A lone tryptophan stands out in the binding site of this target, an alpha/beta hydrolase fold-3 domain-containing protein from Mycobacteriaceae. It lies at the end of a β-strand, flanked by helices and arginine-rich loops. Every effect on binding described here, like every structure, is predicted by computation rather than measured.

The target sequence is: MSGAAAALAKPAVYVGGHLLDLPWPFALAELVAKRLPSLPGVTVEPVRVGETYAEIIQPDGGPRSPHIMLYLHGGAFYVGGPNTHRRAVSHLVRETGQAALLVDYRQGPRFPVSSSVHDCATAFEWLLNRGYRSTDISIVGDSAGGFLSVATALTARQRNLGSPAGLVCWSPGLDFTPTPHRRGRHRDALIGRRAYNALCRSLARVELKAGGTDGIGATTSLLCADLAGLPPTLIQVGSREFVAADAIDFAHRLAGNGVRTTLELWERQIHVFPVLADIIPEGMAALRRASAYLNDLHAAAPGTQPAA

The starting 70-residue minibinder is: MKLNVVFSLTFDFDGPKDGRPPYFFQIRIIFNDKDGERREKRFREILEEIVELFGGDPTNPEYFYFTKER

Structure prediction before any mutation:
């Protein structure tokens, strides 16, 4: 009891939430995170995906698997990037033995959600041009990156690029439309209703200023999307966080559309806790379960599509 | 690292039931080892919330089979 009450989670847990409240220095999180030491046992290779910076992260000595993870970071479409997420992606690389592409996609306030979606789809296509089959690629993302993971799979389908092997979504945001969101759990959420709704209004304004979009963007609800044909999907979410209700609904809609779906509700866990694997033991545990899932996507039947 | 206690609910329909397509949905509820006896009460609260979203009766075993992992 005293250990839980004295949890050091208060200051560390609010870092992401306070960054979402900051009006101007959205790049500050990346600048500060630049000081985080690299995780041992992996190599990081800077690459360019079109005009977008990205990093290939792989085990020392090379990957032990032909599959690759496309990692799409969170940060409310305003913050985050390679520096804030490289350690979490490096843990995935070490646990799976797979390589990963960590994408520094365009984001707000300069660029709308639809630009983020475009860059992530470009990264998926870039991997295909590098010789990966679509079924060699899994897409992993947290929060806004969870939105982008689903959006990338839907966009790849629309472009006839094939389907990834699977999706892993950590605390995904699934509806950033400006209509007020009411289903969240107020008492235990790191991201409260007011902050989430303010974010959604801001994203809609950036999208409108950029001329809007006919594709997936800030005004798209993934809860209303055509989900048929999406690959096997794992969703890991804290049971009391604001986005949990939408994540549960989305998991049910995936399953109802014939998608092999696994939903993990982690009691009392915070928003994107697997990204915080270095700090939160349950974060590392969830990351390891996701890593096992990612490896299982292709181990079941050699020469067949994973997760039929 | 200590393993968590995992409760699983699985819907797994291999073939058509009333013409419905195959359907796979697994829900895992993961508790910390420190949750103690509150796990049972909290599990039921979560189950009721999930079943309410699905429009079902949480006491009807037709929709669920339950396993406890570790």
């Amino acid at each position: 009891m005293s250990g839980a009450a004295a949890a050091l989670a208060k200051p560390a847990v609010y870092v992401g939430g306070h960054l979402l409240d900051l009006p101007w220095p959205f790049a500050l999180a990346e600048l500060v995170a630049k000081r985080l030491p690299s995780l041992p046992g992996v190599t990081v290779e800077p690459v360019r995906v079109g005009e977008t910076y990205a990093e290939i992260i792989q085990p020392d000595g090379g990957p032990r698997s032909p599959h690759i993870m496309l990692y799409l970071h969170g940060g409310a479409f305003y913050v985050g990037g390679p520096n804030t997420h490289r350690r979490a992606v490096s843990h995935l690389v070490r646990e799976t033995g797979q390589a990963a592409l960590l994408v520094d996609y365009r984001q707000g306030p300069r660029f709308p959600v639809s630009s983020s979606v475009h860059d992530c789809a470009t990264a998926f296509e870039w991997l295909l041009n590098r010789g990966y089959r679509s079924t060699d690629i899994s897409i992993v993302g947290d929060s806004a990156g969870g939105f982008l993971s689903v959006a990338t799979a839907l966009t790849a389908r629309q472009r006839n690029l094939g389907s990834p092997a699977g999706l892993v979504c950590w605390s995904p945001g699934l509806d950033f439309t400006p209509t007020p969101h009411r289903r969240g759990r107020h008492r235990d959420a790191l991201i409260g209703r007011r902050a989430y709704n303010a974010l959604c209004r801001s994203l809609a304004r950036v999208e409108l200023k950029a001329g809007g979009t006919d594709g997936i963007g800030a005004t798209t609800s993934l809860l209303c999307a055509d989900l048929a044909g999406l690959p096997p999907t794992l969703i890991q979410v804290g049971s009391r966080e604001f986005v949990a209700a939408d994540a549960i609904d989305f998991a049910h809609r995936l399953a109802g559309n014939g998608v092999r779906t696994t939903l993990e509700l982690w009691e009392r866990q915070i928003h994107v806790f697997p990204v915080l694997a270095d700090i939160i033991p349950e974060g590392m545990a969830a990351l390891r379960r996701a890593s096992a899932y990612l490896n299982d996507l292709h181990a079941a039947a050699p020469g067949t599509q994973p997760a039929a | 690292m200590k393993l968590n206690v995992v409760f699983s609910l699985t819907f797994d329909f291999d073939g058509p039931k009333d013409g419905r397509p195959p359907y796979f949905f697994q829900i895992r509820i993961i508790f910390n080892d420190k949750d103690g006896e509150r796990r049972e009460k909290r599990f039921r609260e979560i189950l009721e919330e999930i079943v309410e979203l699905f429009g079902g009766d949480p006491t009807n075993p037709e929709y669920f089979y339950f396993t406890k992992e570790r």

The binder's second strand pairs with the target's backbone from Thr261 to Glu267, passing the tryptophan, Trp266, while its first helix reaches the target's Ile248 and His252. Residues numbered above 70 belong to the target. Each step makes replacements in the parent, the best design so far.

The first step combines R28P, F31Y and I46M. The binder's Arg28 forms backbone hydrogen bonds with Leu263 and Leu265 and a salt bridge with Glu264, Phe31 rests on Glu267, and Ile46 grazes Leu265 and Glu267. Computed binding goes down sharply, and no reliable pose emerges. Proline lacks the amide hydrogen used in strand pairing, making it the likeliest cause, though it is not tested alone.

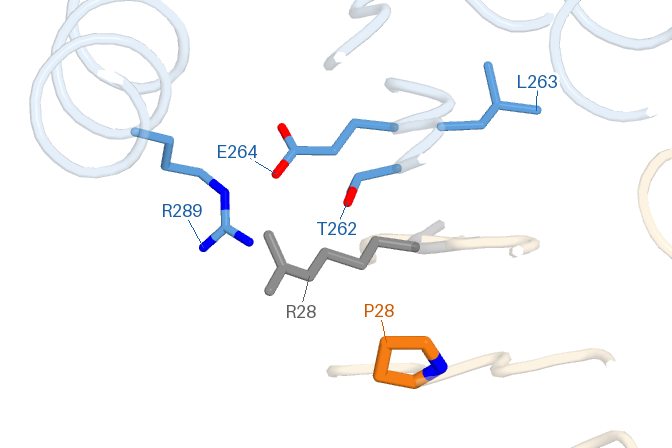
R28P is laid onto the parent's pose near Thr262, Leu263, Glu264 and Arg289, with the old side chain gray, the new one orange and target residues blue. In every panel, a dashed line is a polar contact in that particular model; the text counts only contacts that most of the models share.

The next step pairs F25V with R28K. Phe25 lies against the target's Ala251, His252, Ala255 and Thr261, while Arg28 sits near Arg289 as well as its partner Glu264. Computed binding goes up, and this design becomes the parent. Lys28 keeps the backbone bonds but loses the salt bridge. Val25 touches only Ala251 and His252, and pairing with Thr261 is lost, but the binder's Phe13 and Tyr23 now reach His252, the latter with a hydrogen bond. The smaller residue at 25 may make room for them.

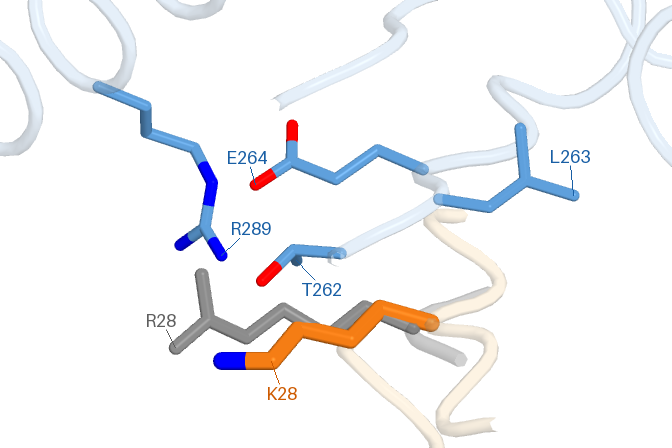
R28K is shown with the target's Thr262, Leu263, Glu264 and Arg289.

Q26I, I30L and R38I follow. Gln26 pairs with the backbone of Leu263, Ile30 lies on Glu264 and Trp266 while pairing with Leu265 and Glu267, and Arg38 has no lasting contact. Here computed binding goes far down, with no dependable placement of the binder. Losing a β-branched, strand-favoring residue at 30 may contribute, but the three effects cannot be separated.

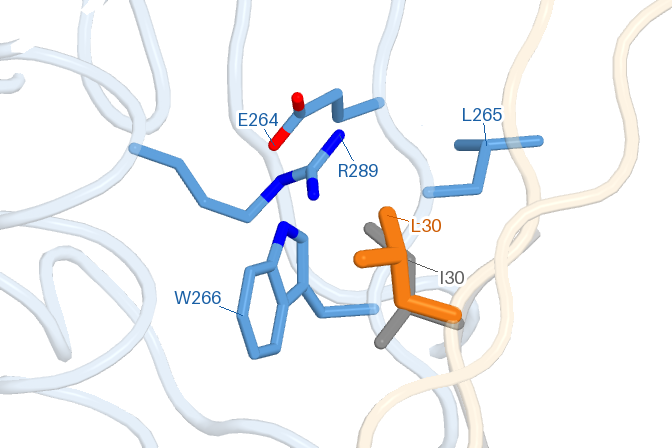
I30L appears beside the target's Glu264, Leu265, Trp266 and Arg289.

I30L is then combined with T59F, again changing the isoleucine on Trp266, now along with a loop threonine outside the interface. Computed binding goes down steeply. Leu30 keeps the old contacts and adds Arg289, and the binder's Met1 reaches Pro281 and Glu282, but Tyr23 and Val25 lose His252. Leucine's different shape may shift the binder at the expense of the strand's other end.

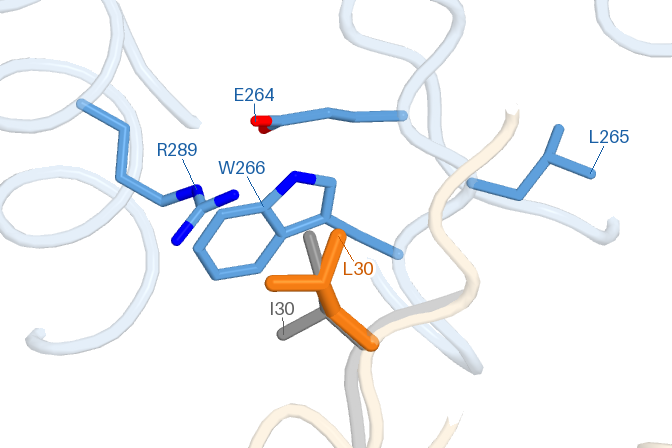
The target's Glu264, Leu265, Trp266 and Arg289 surround I30L.

F31N and F54E replace two aromatic rings, Phe31 on the target's Glu267 and Phe54 on Ile248 and His252. Computed binding goes down by a wide margin, and the complex cannot be modelled with confidence. Both replacements remove nonpolar surface, and a glutamate against Ile248 would probably be costly to bury.

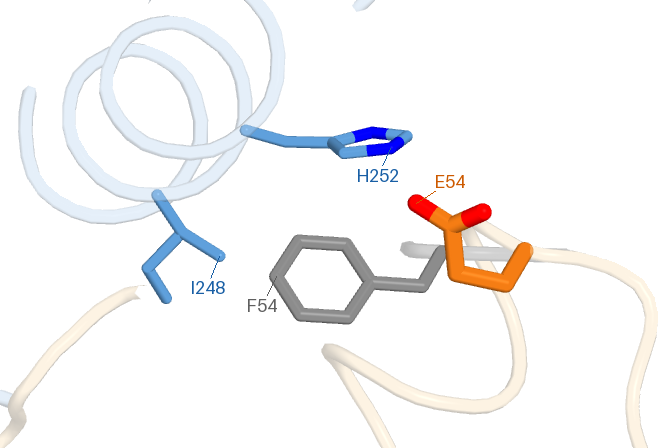
F54E is laid onto the parent's pose beside the target's Ile248 and His252.

V25L and L53V alter the binder's Val25, which touches Ala251 and His252, and Leu53, which touches Ala245 and Ile248. With this pair computed binding goes up, and both are carried forward. Leu25 meets Ala251 and Thr261, and Val53 meets Ile248 and Asp249. The binder's Pro21 gains Asn257 and Gly258 and Phe24 regains Arg260, although some contacts lapse, including that of Phe13 with His252. Redistributing nonpolar bulk plausibly seats the start of the strand better.

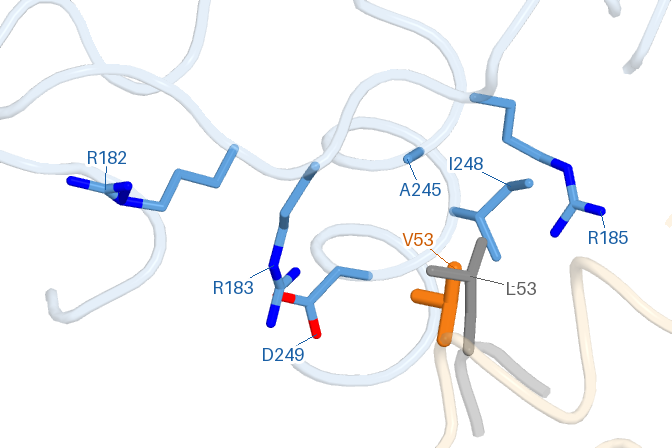
L53V is shown with target residues including Arg185, Ala245, Ile248 and Asp249.

Next come Y23F and I29R. Tyr23 hydrogen-bonds to the target's His252 and lies against it, Ala255 and Gly256, while Ile29 touches Leu265. Computed binding goes down markedly. Phe23 loses His252 altogether and Pro21 leaves the target, even as Arg29 keeps Leu265 and adds a salt bridge to Glu267. The missing hydroxyl is a reasonable explanation, though the arginine may share responsibility.

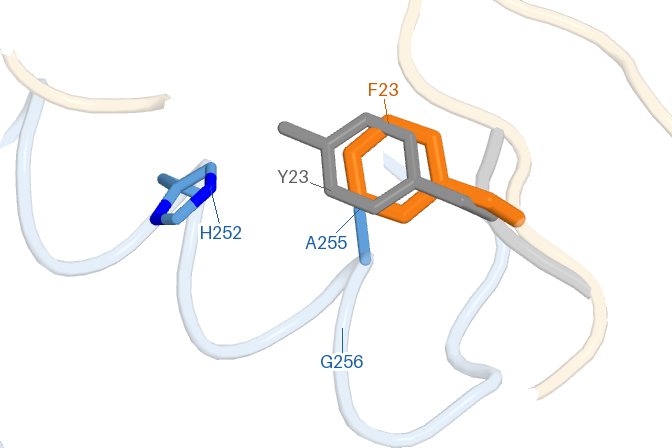
Y23F is drawn with the target's His252, Ala255 and Gly256.

L25M and E49D change the leucine on Ala251 and Thr261 and a helix glutamate that touches Ile248 and forms salt bridges with the target's Arg185 and Arg187. Computed binding goes down heavily. Met25 retains its neighbors and adds Ala255, whereas Asp49 makes no persistent contact. Aspartate carries the same charge but is one methylene shorter, and probably cannot reach the arginines.

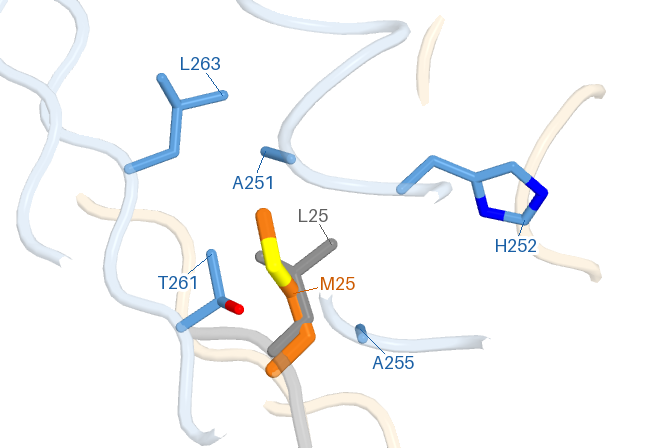
L25M appears among the target's Ala251, His252, Ala255, Thr261 and Leu263.

Another step joins Q26Y to E49R, replacing the glutamine whose backbone pairs with Thr261 and Leu263 and that same glutamate. Computed binding again goes far down. Tyr26 keeps the pairing and adds contacts with Arg260 and Thr262, but Arg49 trades the salt bridges for a hydrogen bond to the backbone of Ser239. A positive charge seems poorly suited to this arginine-rich patch.

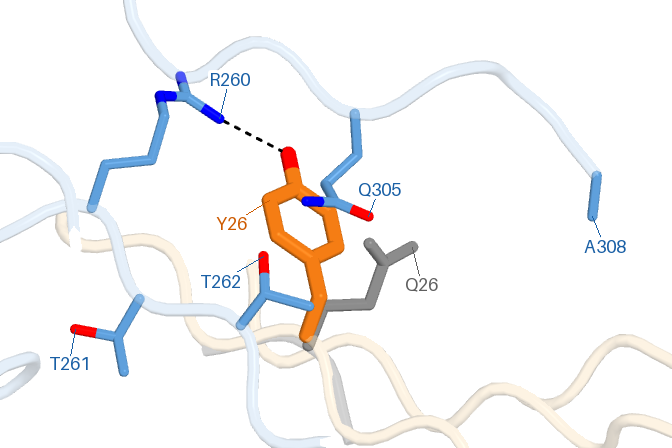
Q26Y is shown with target residues including Arg260, Thr261 and Thr262.

I27T and K28G fall in the middle of the binder's strand, where Ile27 touches Leu263 and Lys28 pairs with Leu263 and Leu265. They send computed binding sharply down and leave no trustworthy pose. Glycine's flexibility may loosen the strand, while threonine offers less nonpolar surface.

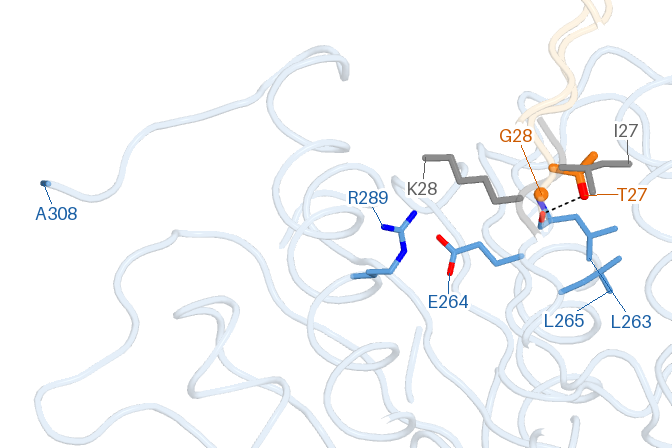
K28G and I27T are drawn near the target's Leu263, Glu264, Leu265 and Arg289.

L3P and Q26I involve a loop leucine with no stable target contact and the glutamine paired with Thr261 and Leu263. Computed binding stays about level, so the parent is retained. Ile26 preserves the backbone bonds and touches Thr262, and the binder's Asp35 gains a salt bridge to Arg268, while Ile29 loses Leu265. Position 26 appears to work mainly through its backbone.

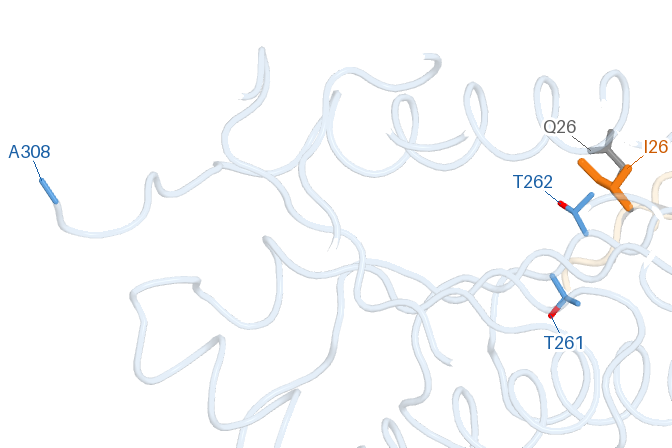
Q26I appears beside the target's Thr261, Thr262 and Ala308.

I27L, I30K and F54N change three nonpolar residues of the binder. Ile27 rests on the target's Leu263, Ile30 lies on Glu264 and Trp266 while pairing with Leu265 and Glu267, and Phe54 covers Ile248 and His252. Computed binding goes down drastically, and the binder can no longer be placed reliably. Although lysine might attract Glu264, it may suit Trp266 and the nearby Arg289 poorly, and asparagine at 54, like glutamate before it, probably leaves Ile248 without enough nonpolar cover. The step does not isolate any of the three.

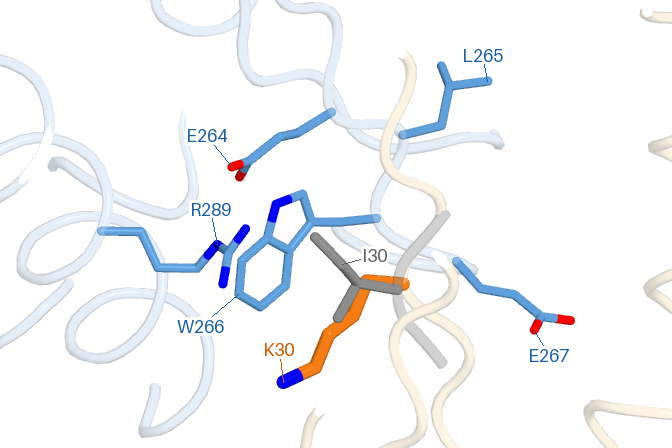
I30K is drawn with the target's Glu264, Leu265, Trp266, Glu267 and Arg289.

K28Y and R42E each replace a positive residue lying near a target arginine. Lys28 is close to Arg289, and Arg42 rests against Arg240 while forming a salt bridge with Glu267. Computed binding goes down a long way. Tyr28 keeps the pairing and touches Thr262 and Glu264, and Glu42 bridges to Arg240 and Arg268 but sits beside the like-charged Glu267. That repulsion may matter, yet these mostly favorable contacts do not explain so large a fall.

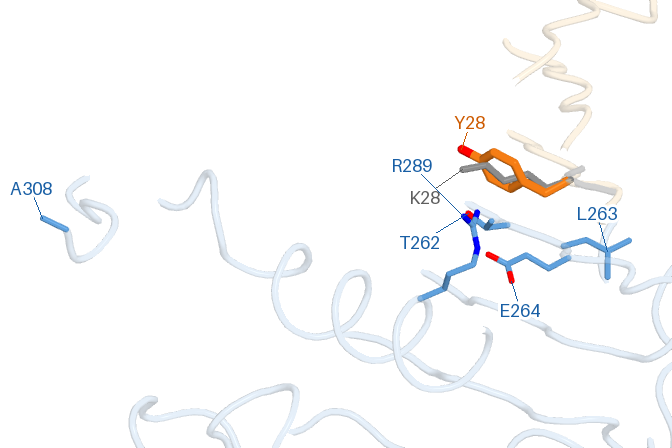
K28Y is shown near the target's Thr262, Leu263, Glu264 and Arg289.

M1L, Q26I and T59F are made together. Met1 and Thr59 are loop residues without lasting target contacts, and Gln26 pairs with Thr261 and Leu263. Computed binding goes up, giving a new parent. Ile26 makes the same backbone bonds, and neither loop residue engages the target, so the contacts offer no explanation. Isoleucine may steady the strand, but it brings no gain alongside L3P and cannot take the credit alone.

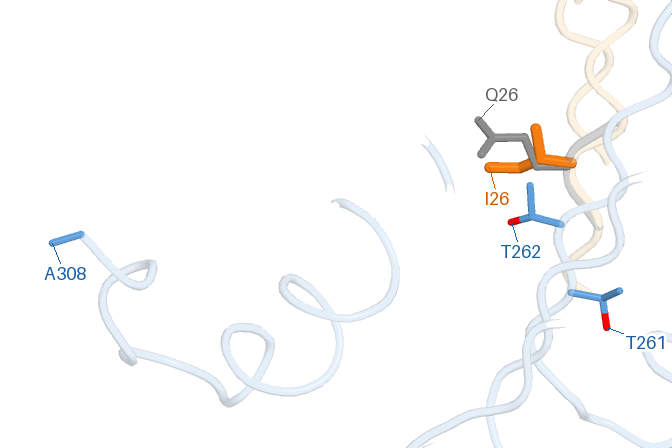
The target's Thr261, Thr262 and Ala308 are drawn around Q26I.

V6I, Y23R and D57S change two residues outside the interface, Val6 and Asp57, and the tyrosine that holds His252 and touches Ala255 and Gly256. Computed binding goes down steeply. Arg23 leaves His252 for Gly258 and the backbone of Gly256, Ile6 brushes Arg289, and Ser57 stays clear of the target. The binder's Leu1 and Leu3 gain contacts around Glu282 and Trp266. As with Y23F, losing the histidine is the likely cost.

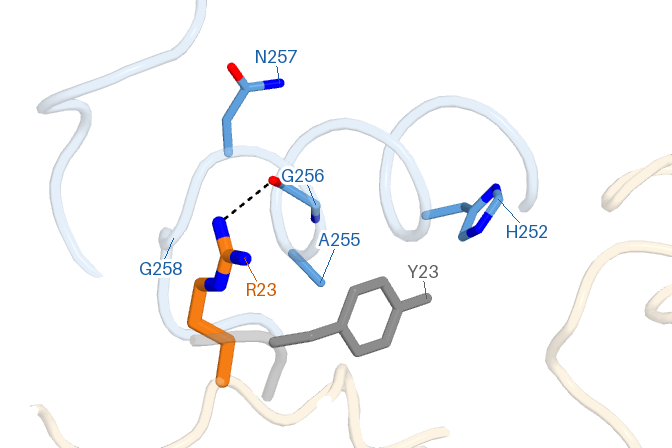
Y23R is shown with the target's His252, Ala255, Gly256, Asn257 and Gly258.

The best design overall is the parent produced by M1L, Q26I and T59F. Relative to the start it also carries F25L, R28K and L53V. Its computed binding is far above that of the starting design, and its interface is predicted with confidence.

Its sequence is: LKLNVVFSLTFDFDGPKDGRPPYFLIIKIIFNDKDGERREKRFREILEEIVEVFGGDPFNPEYFYFTKER

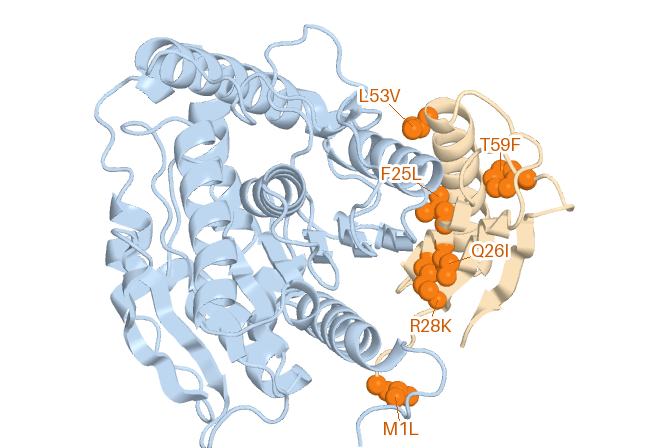
The whole final complex shows the target in pale blue, the binder in pale orange and the side chains that differ from the start as orange spheres.

The predictions favor a binder whose strand, from position 24 to 30, pairs with the target's backbone between Thr261 and Glu267. Along it they favor tyrosine at 23 to hydrogen-bond with His252, a modest aliphatic residue such as leucine at 25, isoleucines at 27 and 29 against Leu263 and Leu265, isoleucine at 30 on Trp266, and phenylalanine at 31. Position 26 accepts glutamine or isoleucine, and lysine serves at 28 without a salt bridge. On the helix they favor arginine at 42 beside Glu267, the full reach of glutamate at 49 toward Arg185, and nonpolar valine and phenylalanine at 53 and 54 over Ile248. Because replacements always come in groups, each assignment is an inference. On that basis, the things to avoid are proline or glycine within the paired strand, polar residues at its nonpolar contacts or at 54, leucine at 30, a shortened or reversed charge at 49, and any change that draws position 23 away from His252.